An arginine on a helix of the target, a MerR family transcriptional regulator from Chloroflexota, lies against both helix 1 and helix 4 of a 65-residue minibinder. Further arginines, on the helical surface and on nearby strands, give the site a strongly positive character. Every structure and outcome here is a computed prediction, not a measurement.

Target: MTNVSQHEPVFQISVVSRMVGIHQQTIRSYERVGLLRPARSRGNTRLFSYVDVEQLRQVVRLVNDLGINLAGVEVILRLSREIAALQGELAETRRELDAARAPRDGRQGGGGNE

Starting binder: MTKEEFYEEVATPLRVLGRDEDAAEFYELAEENPEAFEFVDEIDNDEQLDKAVDEALAFLEEARQ

The predicted pose of the binder on its target:
């Protein structure tokens, strides 16, 4: 099993092309127009993370399946990121609230015995 | 890479931007002047390809002015 961060750039474009089922020039075009921003290796070779591949799948669905234009795709991707960020903030706030509301062990030990 | 593959590298971003007429004009120009594209056989990496596509797109933009 690979212990790879979802954000670690690991896939070359040829692999991504096969994974998603689209031509390499289409992937490069999406990057050129601003819908993707994969990392570059020291040789200026495109490397894609798992997150990049998932974003590409979403772009392909929006363009090919739904016929959404570039401006619409950009808005949808931005809103998706905002939703993910808000969900993360909510989860963190909930964890902080749960930690702040946890009973102290002193209830079981009489609170003042030290 | 083949000339046709390179033509698609230039035309595809134009089509994504909704500039289908510009993409068609590029194809017509490229097919009328294939000797200008002999360099594509020497493209060997992403940097070379990106630069060549940038130059072709820049040429098209300059020609439209």
């Amino acid at each position: 099993m690979t212990n790879v961060s979802q954000h670690e750039p690991v896939f070359q474009i040829s692999v991504v092309s096969r994974m998603v089922g689209i031509h390499q020039q289409t992937i490069r075009s999406y990057e050129r127009v601003g819908l993707l921003r994969p990392a570059r290796s020291r040789g200026n070779t495109r490397l894609f993370s798992y997150v990049d591949v998932e974003q590409l799948r979403q772009v392909v669905r929006l363009v090919n399946d739904l016929g959404i234009n570039l401006a619409g795709v950009e808005v949808i991707l931005r809103l998706s990121r905002e939703i993910a960020a808000l969900q993360g903030e909510l989860a963190e706030t909930r964890r902080e609230l749960d930690a702040a509301r946890a009973p102290r062990d002193g209830r079981q030990g009489g609170g003042g015995n030290e | 890479m083949t000339k046709e593959e390179f033509y698609e590298e230039v035309a595809t971003p134009l089509r994504v931007l909704g500039r289908d007429e510009d993409a068609a004009e590029f194809y017509e120009l490229a097919e009328e002047n294939p000797e200008a594209f002999e360099f594509v056989d020497e493209i060997d990496n992403d940097e070379q390809l990106d630069k060549a596509v940038d130059e072709a797109l820049a040429f098209l933009e300059e020609a439209r002015q």

That arginine is target R32. Each step mutates the incumbent, meaning the best binder so far, which stays in place unless a variant beats it.

## Step 1: L57Q

Binder L57, on helix 4, rests against target R32. So, the L57Q variant versus the incumbent: it is predicted to bind more weakly. No reliable pose emerges, but glutamine may cover the arginine's hydrocarbon stem less well than leucine.

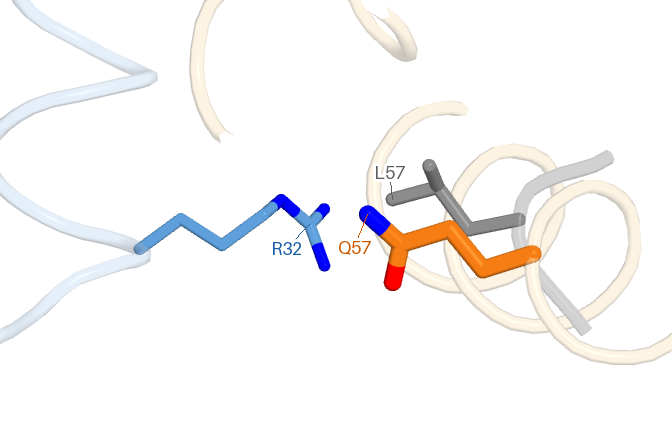
L57Q beside target R32, with the old side chain gray, the new one orange and target residues blue. Only one of the repeated predictions is pictured each time, with dashes for its possible hydrogen bonds; a bond that most other predictions lack is treated as absent in the text.

## Step 2: D46H

Binder D46, on helix 4, touches target T45 and holds R46 through a salt bridge and a hydrogen bond to its backbone. With D46H, the modelled binder falls far short of the incumbent. Its placement is uncertain, plausibly because a bulkier, mostly neutral histidine cannot replace the carboxylate.

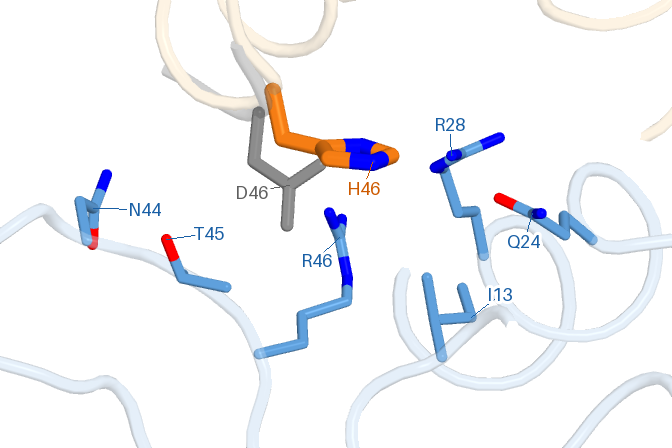
D46H, overlaid on the incumbent's pose, near target N44, T45 and R46.

## Step 3: E8S/P13W/D50E

On helix 1, binder E8 grazes target Q25, and P13 meets S29 and R32. On helix 4, D50 forms salt bridges with target R40 and R46. E8S/P13W/D50E seems highly unfavorable to predicted binding, and leaves no dependable pose. Tryptophan may crowd the site, or the longer acid may misplace its charge.

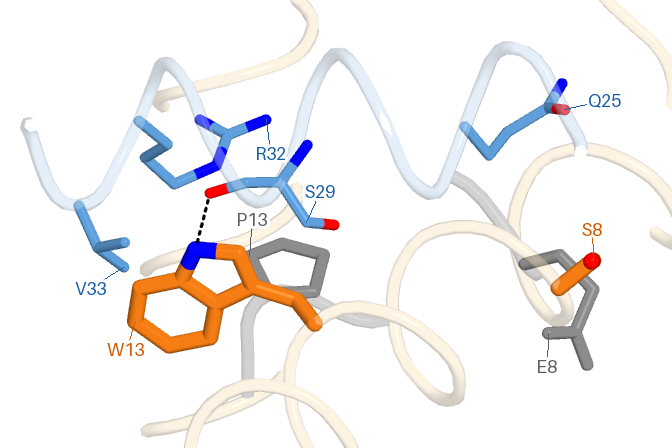
P13W and E8S with target Q25, S29, R32 and V33.

## Step 4: T12E/P13Y/Q48T

Binder T12 and P13 both touch target S29, with P13 also reaching R32, while Q48 on helix 4 has no lasting contact. Against the incumbent, T12E/P13Y/Q48T is predicted to bind tighter, and all three mutations carry forward.

E12 now lies against target Q25 and T26, hydrogen bonding to the latter. Y13 covers target R32 and V33 and makes a backbone hydrogen bond with S29. Elsewhere, binder D50 gains a backbone hydrogen bond with R32, while L57 loosens from it. The aromatic ring plausibly suits the arginine and valine, though this step isolates no single mutation.

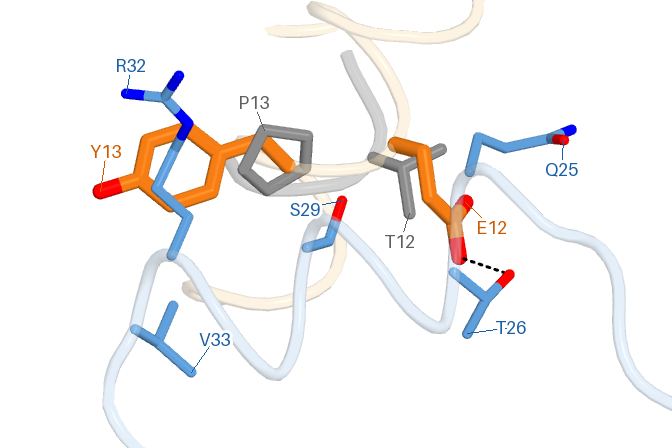
P13Y and T12E with target Q25, T26, S29, R32 and V33.

## Step 5: L17A

Binder L17, on helix 1, leans on target V33. With L17A, the binder is predicted to outperform the incumbent, and replaces it. Alanine only brushes V33, and binder Y13 stops packing against target S29. These reduced contacts do not explain the gain.

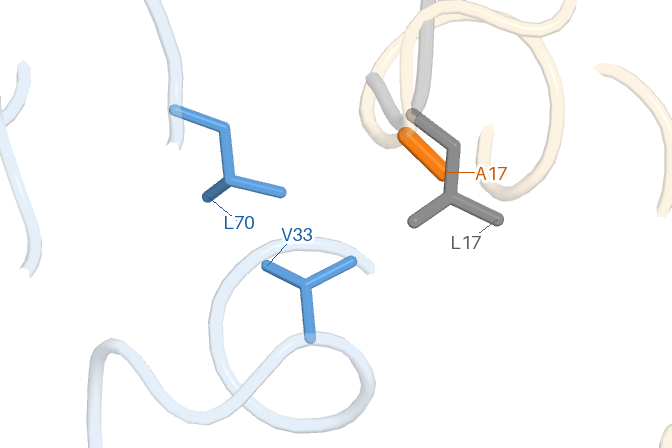
L17A beside target V33 and L70.

## Step 6: E12D/E47R/L57F

Binder E12 contacts target Q25 and T26, E47 on helix 4 touches target N44, and L57 now just skims R32. E12D/E47R/L57F appears very damaging to modelled binding. No convincing pose remains. Placing arginine near the positive strands may cause repulsion, but the other mutations could share the blame.

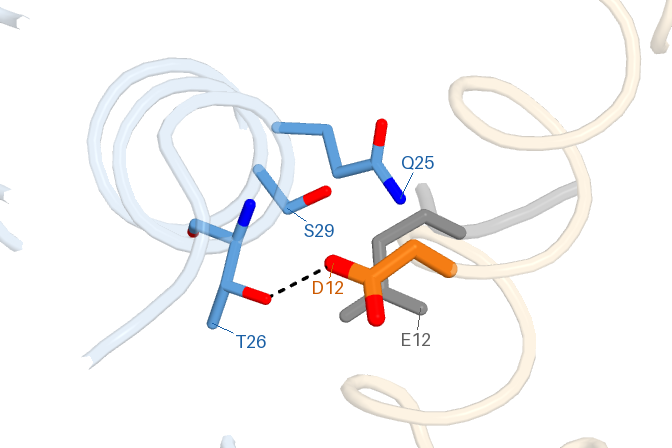
E12D with target Q25, T26 and S29.

## Step 7: E9Y/D46L/V53I

Binder E9, on helix 1, touches target Q25 and pairs with R28. D46 holds target T45 and R46, and V53 on helix 4 meets R32. Set against the incumbent, E9Y/D46L/V53I is expected to bind far more weakly. The complex is poorly defined, perhaps because target R28 and R46 both lose acidic partners.

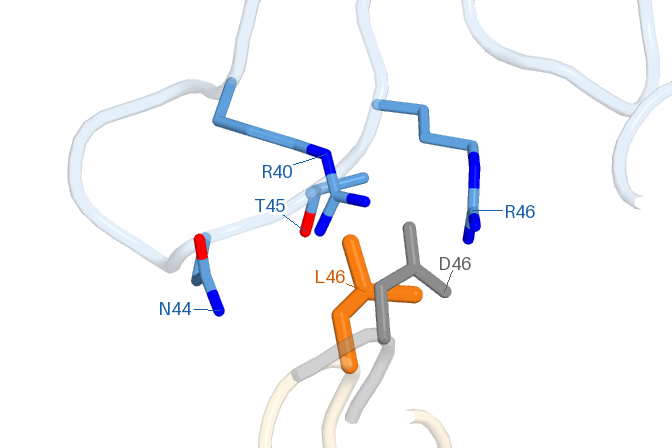
D46L, overlaid on the incumbent's pose, with target R40, N44, T45 and R46.

## Step 8: E47L

Binder E47 sits against target N44. With E47L, the modelled binder underperforms the incumbent. Leucine keeps that contact, so the cost may come from losing a negative charge near the target's arginines, or from offering a greasy group to a polar surface.

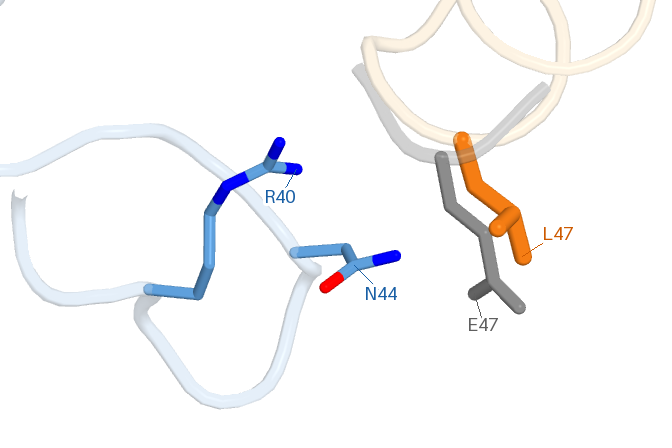
E47L beside target R40 and N44.

## Step 9: E12P/E47D/D50N

Binder E12 hydrogen bonds to target T26, E47 touches N44, and D50 bridges R40 and R46. E12P/E47D/D50N looks strongly unfavorable to predicted binding, with no settled pose. Proline may distort helix 1, and asparagine lacks the charge that D50's salt bridges require.

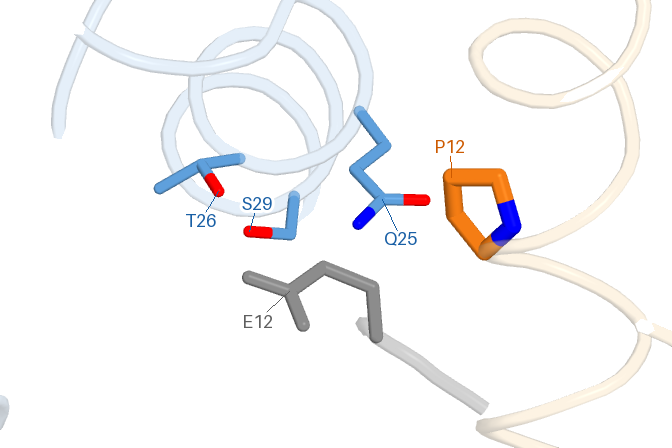
E12P with target Q25, T26 and S29.

## Step 10: E8N/E47Q/D50A

Binder E8 skims target Q25, E47 meets N44, and D50 pairs with R40 and R46. So, E8N/E47Q/D50A versus the incumbent: predicted binding is much weaker. The binder cannot be placed reliably, and removing three acids probably reduces its attraction to this basic site.

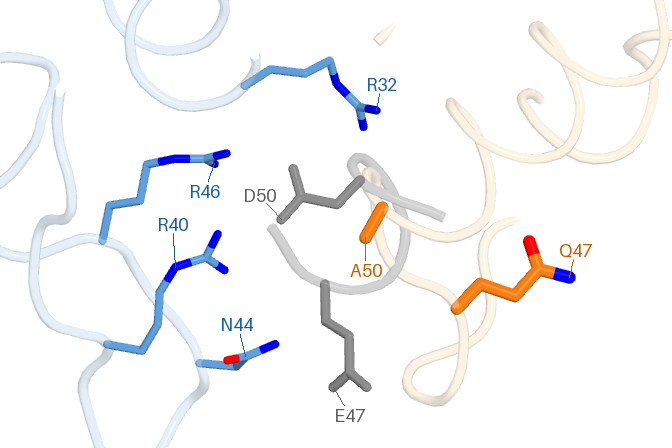
D50A and E47Q, overlaid on the incumbent's pose, with target R32, R40, N44 and R46.

## Step 11: A52G/L60F/R64K

Binder A52, L60 and R64 lie on helix 4 without persistent target contacts. With A52G/L60F/R64K, the binder beats the incumbent in the prediction, and all three are kept. The new residues make no lasting contact either, so the interface offers no explanation. An effect on the binder's own fold is possible.

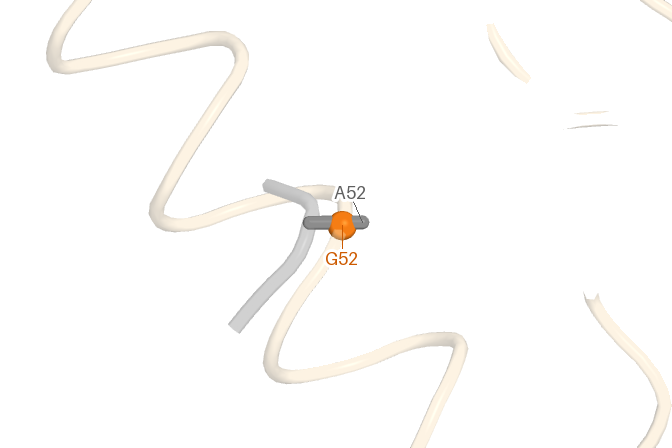
A52G, with no target residue near enough to draw.

## Step 12: D46N/L49I/D54E

Along helix 4, binder D46 pairs with target R46, L49 rests on R28, and D54 pairs with R32. D46N/L49I/D54E seems to harm computed binding severely. N46 and I49 make only glancing contacts, E54 holds none, and target R32 pairs with binder E9 and D50 instead. Even conservative changes can apparently upset the fit of charge and shape here.

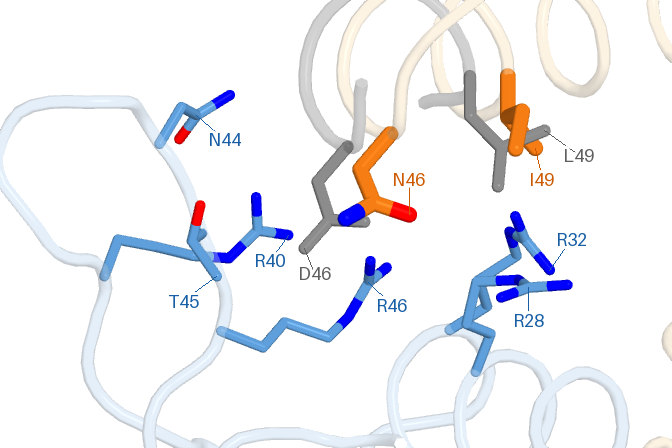
D46N and L49I with target R28, R32, N44 and R46.

## Step 13: E12Y

Binder E12 lies against target Q25 and hydrogen bonds to T26. Compared with the incumbent, E12Y is predicted to bind more weakly. Tyrosine keeps these contacts and adds target S29, but binder Y13 loses its backbone hydrogen bond with S29, and E9 slips off Q25. The ring may displace its neighbors.

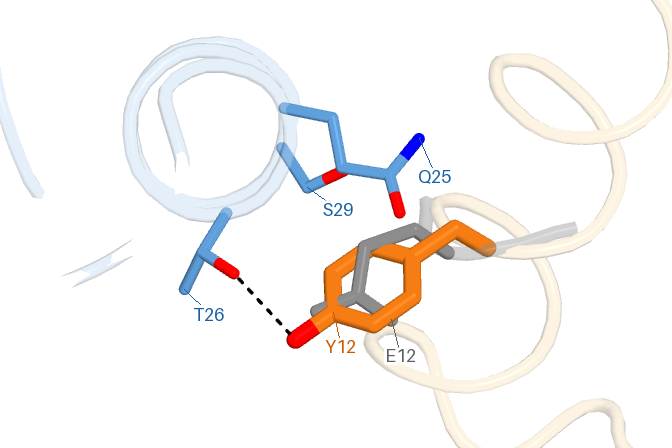
E12Y with target Q25, T26 and S29.

## Step 14: E8D/D50V/V53A

Binder E8 brushes target Q25, D50 bridges R40 and R46, and V53 touches R32. With E8D/D50V/V53A, the modelled binder trails the incumbent by a wide margin and has no trustworthy pose. Losing D50's charge is a likely cause, though alanine may also leave target R32 less covered.

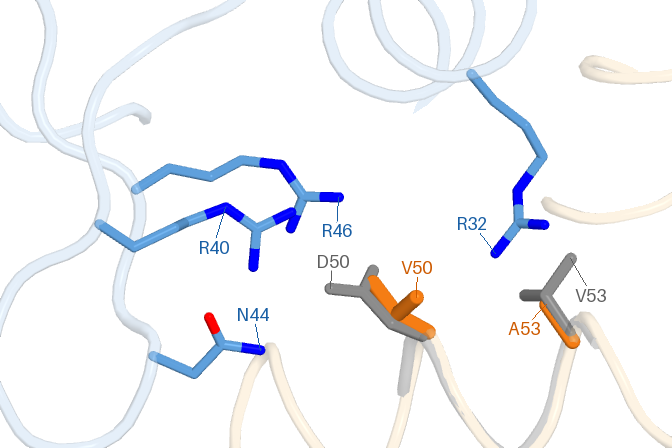
D50V and V53A, overlaid on the incumbent's pose, with target R32, R40, N44 and R46.

## Step 15: E9Q

Binder E9 contacts target Q25 and forms a salt bridge with R28. E9Q seems inconsequential for predicted binding, so E9 stays. Glutamine keeps the packing and hydrogen bonds to target R28, S29 and the Q25 backbone, which may offset the lost charge.

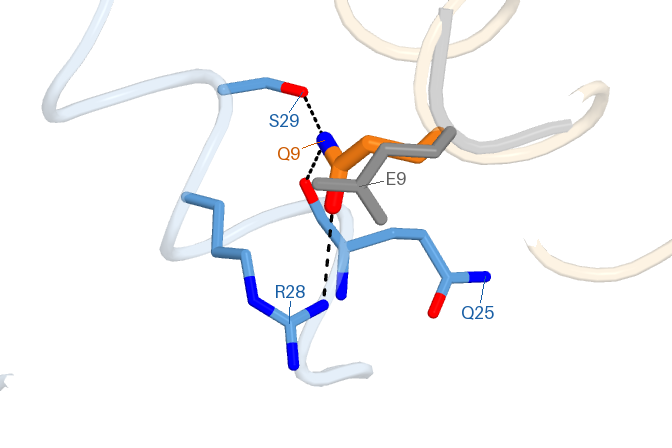
E9Q with target Q25, R28 and S29.

## Step 16: A36R

Binder A36, on helix 3, has no regular partner on the target. So, A36R versus the incumbent: they are predicted to bind about equally, and A36 remains. Arginine finds no partner either, and is probably too distant for its charge to matter.

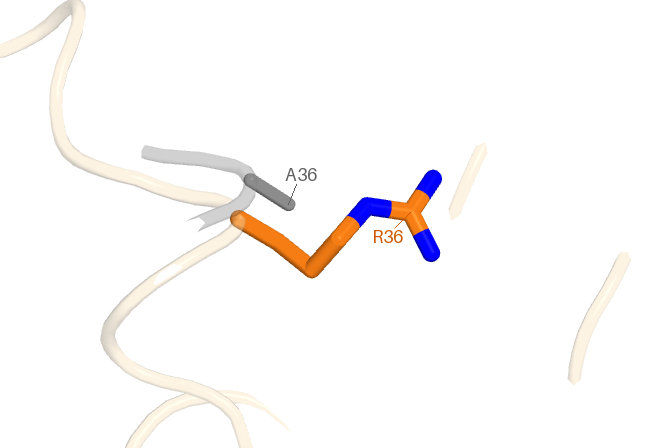
A36R, with no target residue within drawing range.

## Step 17: V16A/A17M/L49I

Binder V16, on helix 1, nestles against target S29, Y30 and V33. A17 grazes target V33 and L70, and L49 meets R28. With V16A/A17M/L49I, the binder is predicted to underperform the incumbent greatly. M17 packs against V33 and I49 retains R28, but A16 hardly reaches the target, and Y13 loses its hydrogen bond with S29. Lost valine packing is a plausible cause, although L49I also features in step 12's decline.

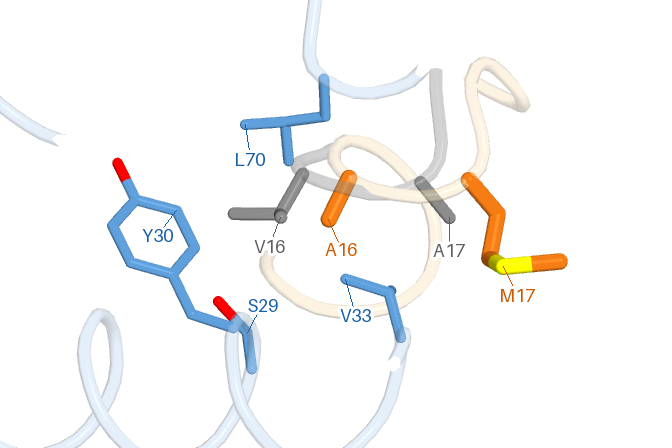
V16A and A17M with target S29, Y30, V33 and L70.

## Step 18: E12T

Binder E12 touches target Q25 and hydrogen bonds to T26. E12T, which restores the starting residue, appears to make little difference to modelled binding, so E12 is retained. Threonine contacts only Q25. The T26 bond thus looks dispensable, hinting that step 4 owes more to P13Y, though Q48T is not excluded.

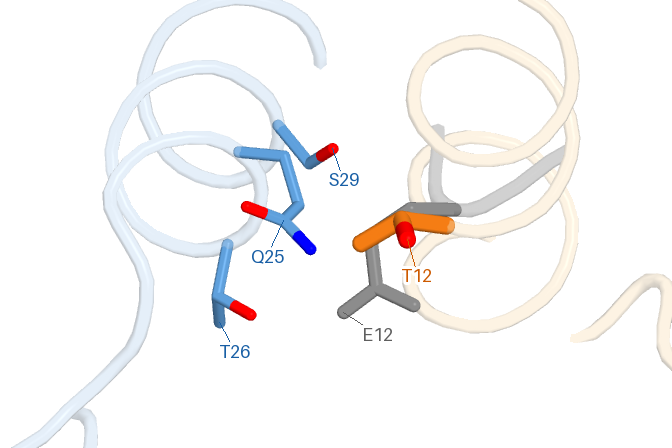
E12T with target Q25, T26 and S29.

## What the target wants

The best design carries T12E/P13Y/L17A/Q48T/A52G/L60F/R64K. It has a confidently modelled interface and is predicted to bind far better than the start.

Best binder: MTKEEFYEEVAEYLRVAGRDEDAAEFYELAEENPEAFEFVDEIDNDETLDKGVDEALAFFEEAKQ

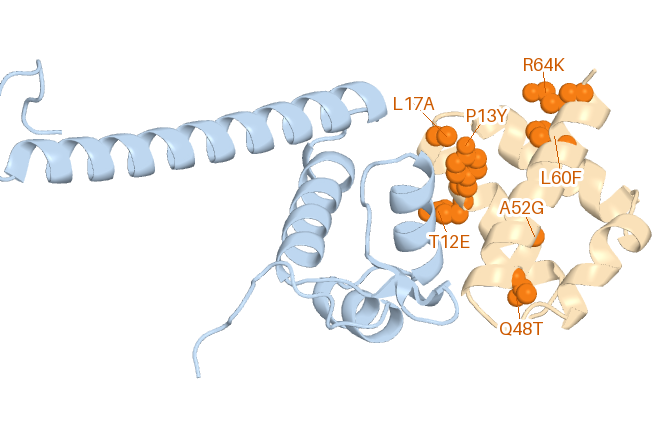
The whole complex, target pale blue and binder pale orange, with side chains that differ from the start as orange spheres.

The predictions favor an acidic helix 4, with binder D46 and D50 facing target R46 and R40, D54 facing R32, and E47 beside N44. Single mutations support D46 and E47, while the case for D50 and D54 rests on contacts and combined changes. Nonpolar L49 and V53 lie against target R28 and R32, and leucine is preferred to glutamine at binder position 57.

On helix 1, they favor Y13 across target R32 and V33, V16 against S29, Y30 and V33, and alanine over leucine at 17. Position 9 accepts glutamate or glutamine, and position 12 glutamate or threonine. They argue against stripping acids from helix 4, placing a bulky ring at 12 and, less certainly, shrinking V16.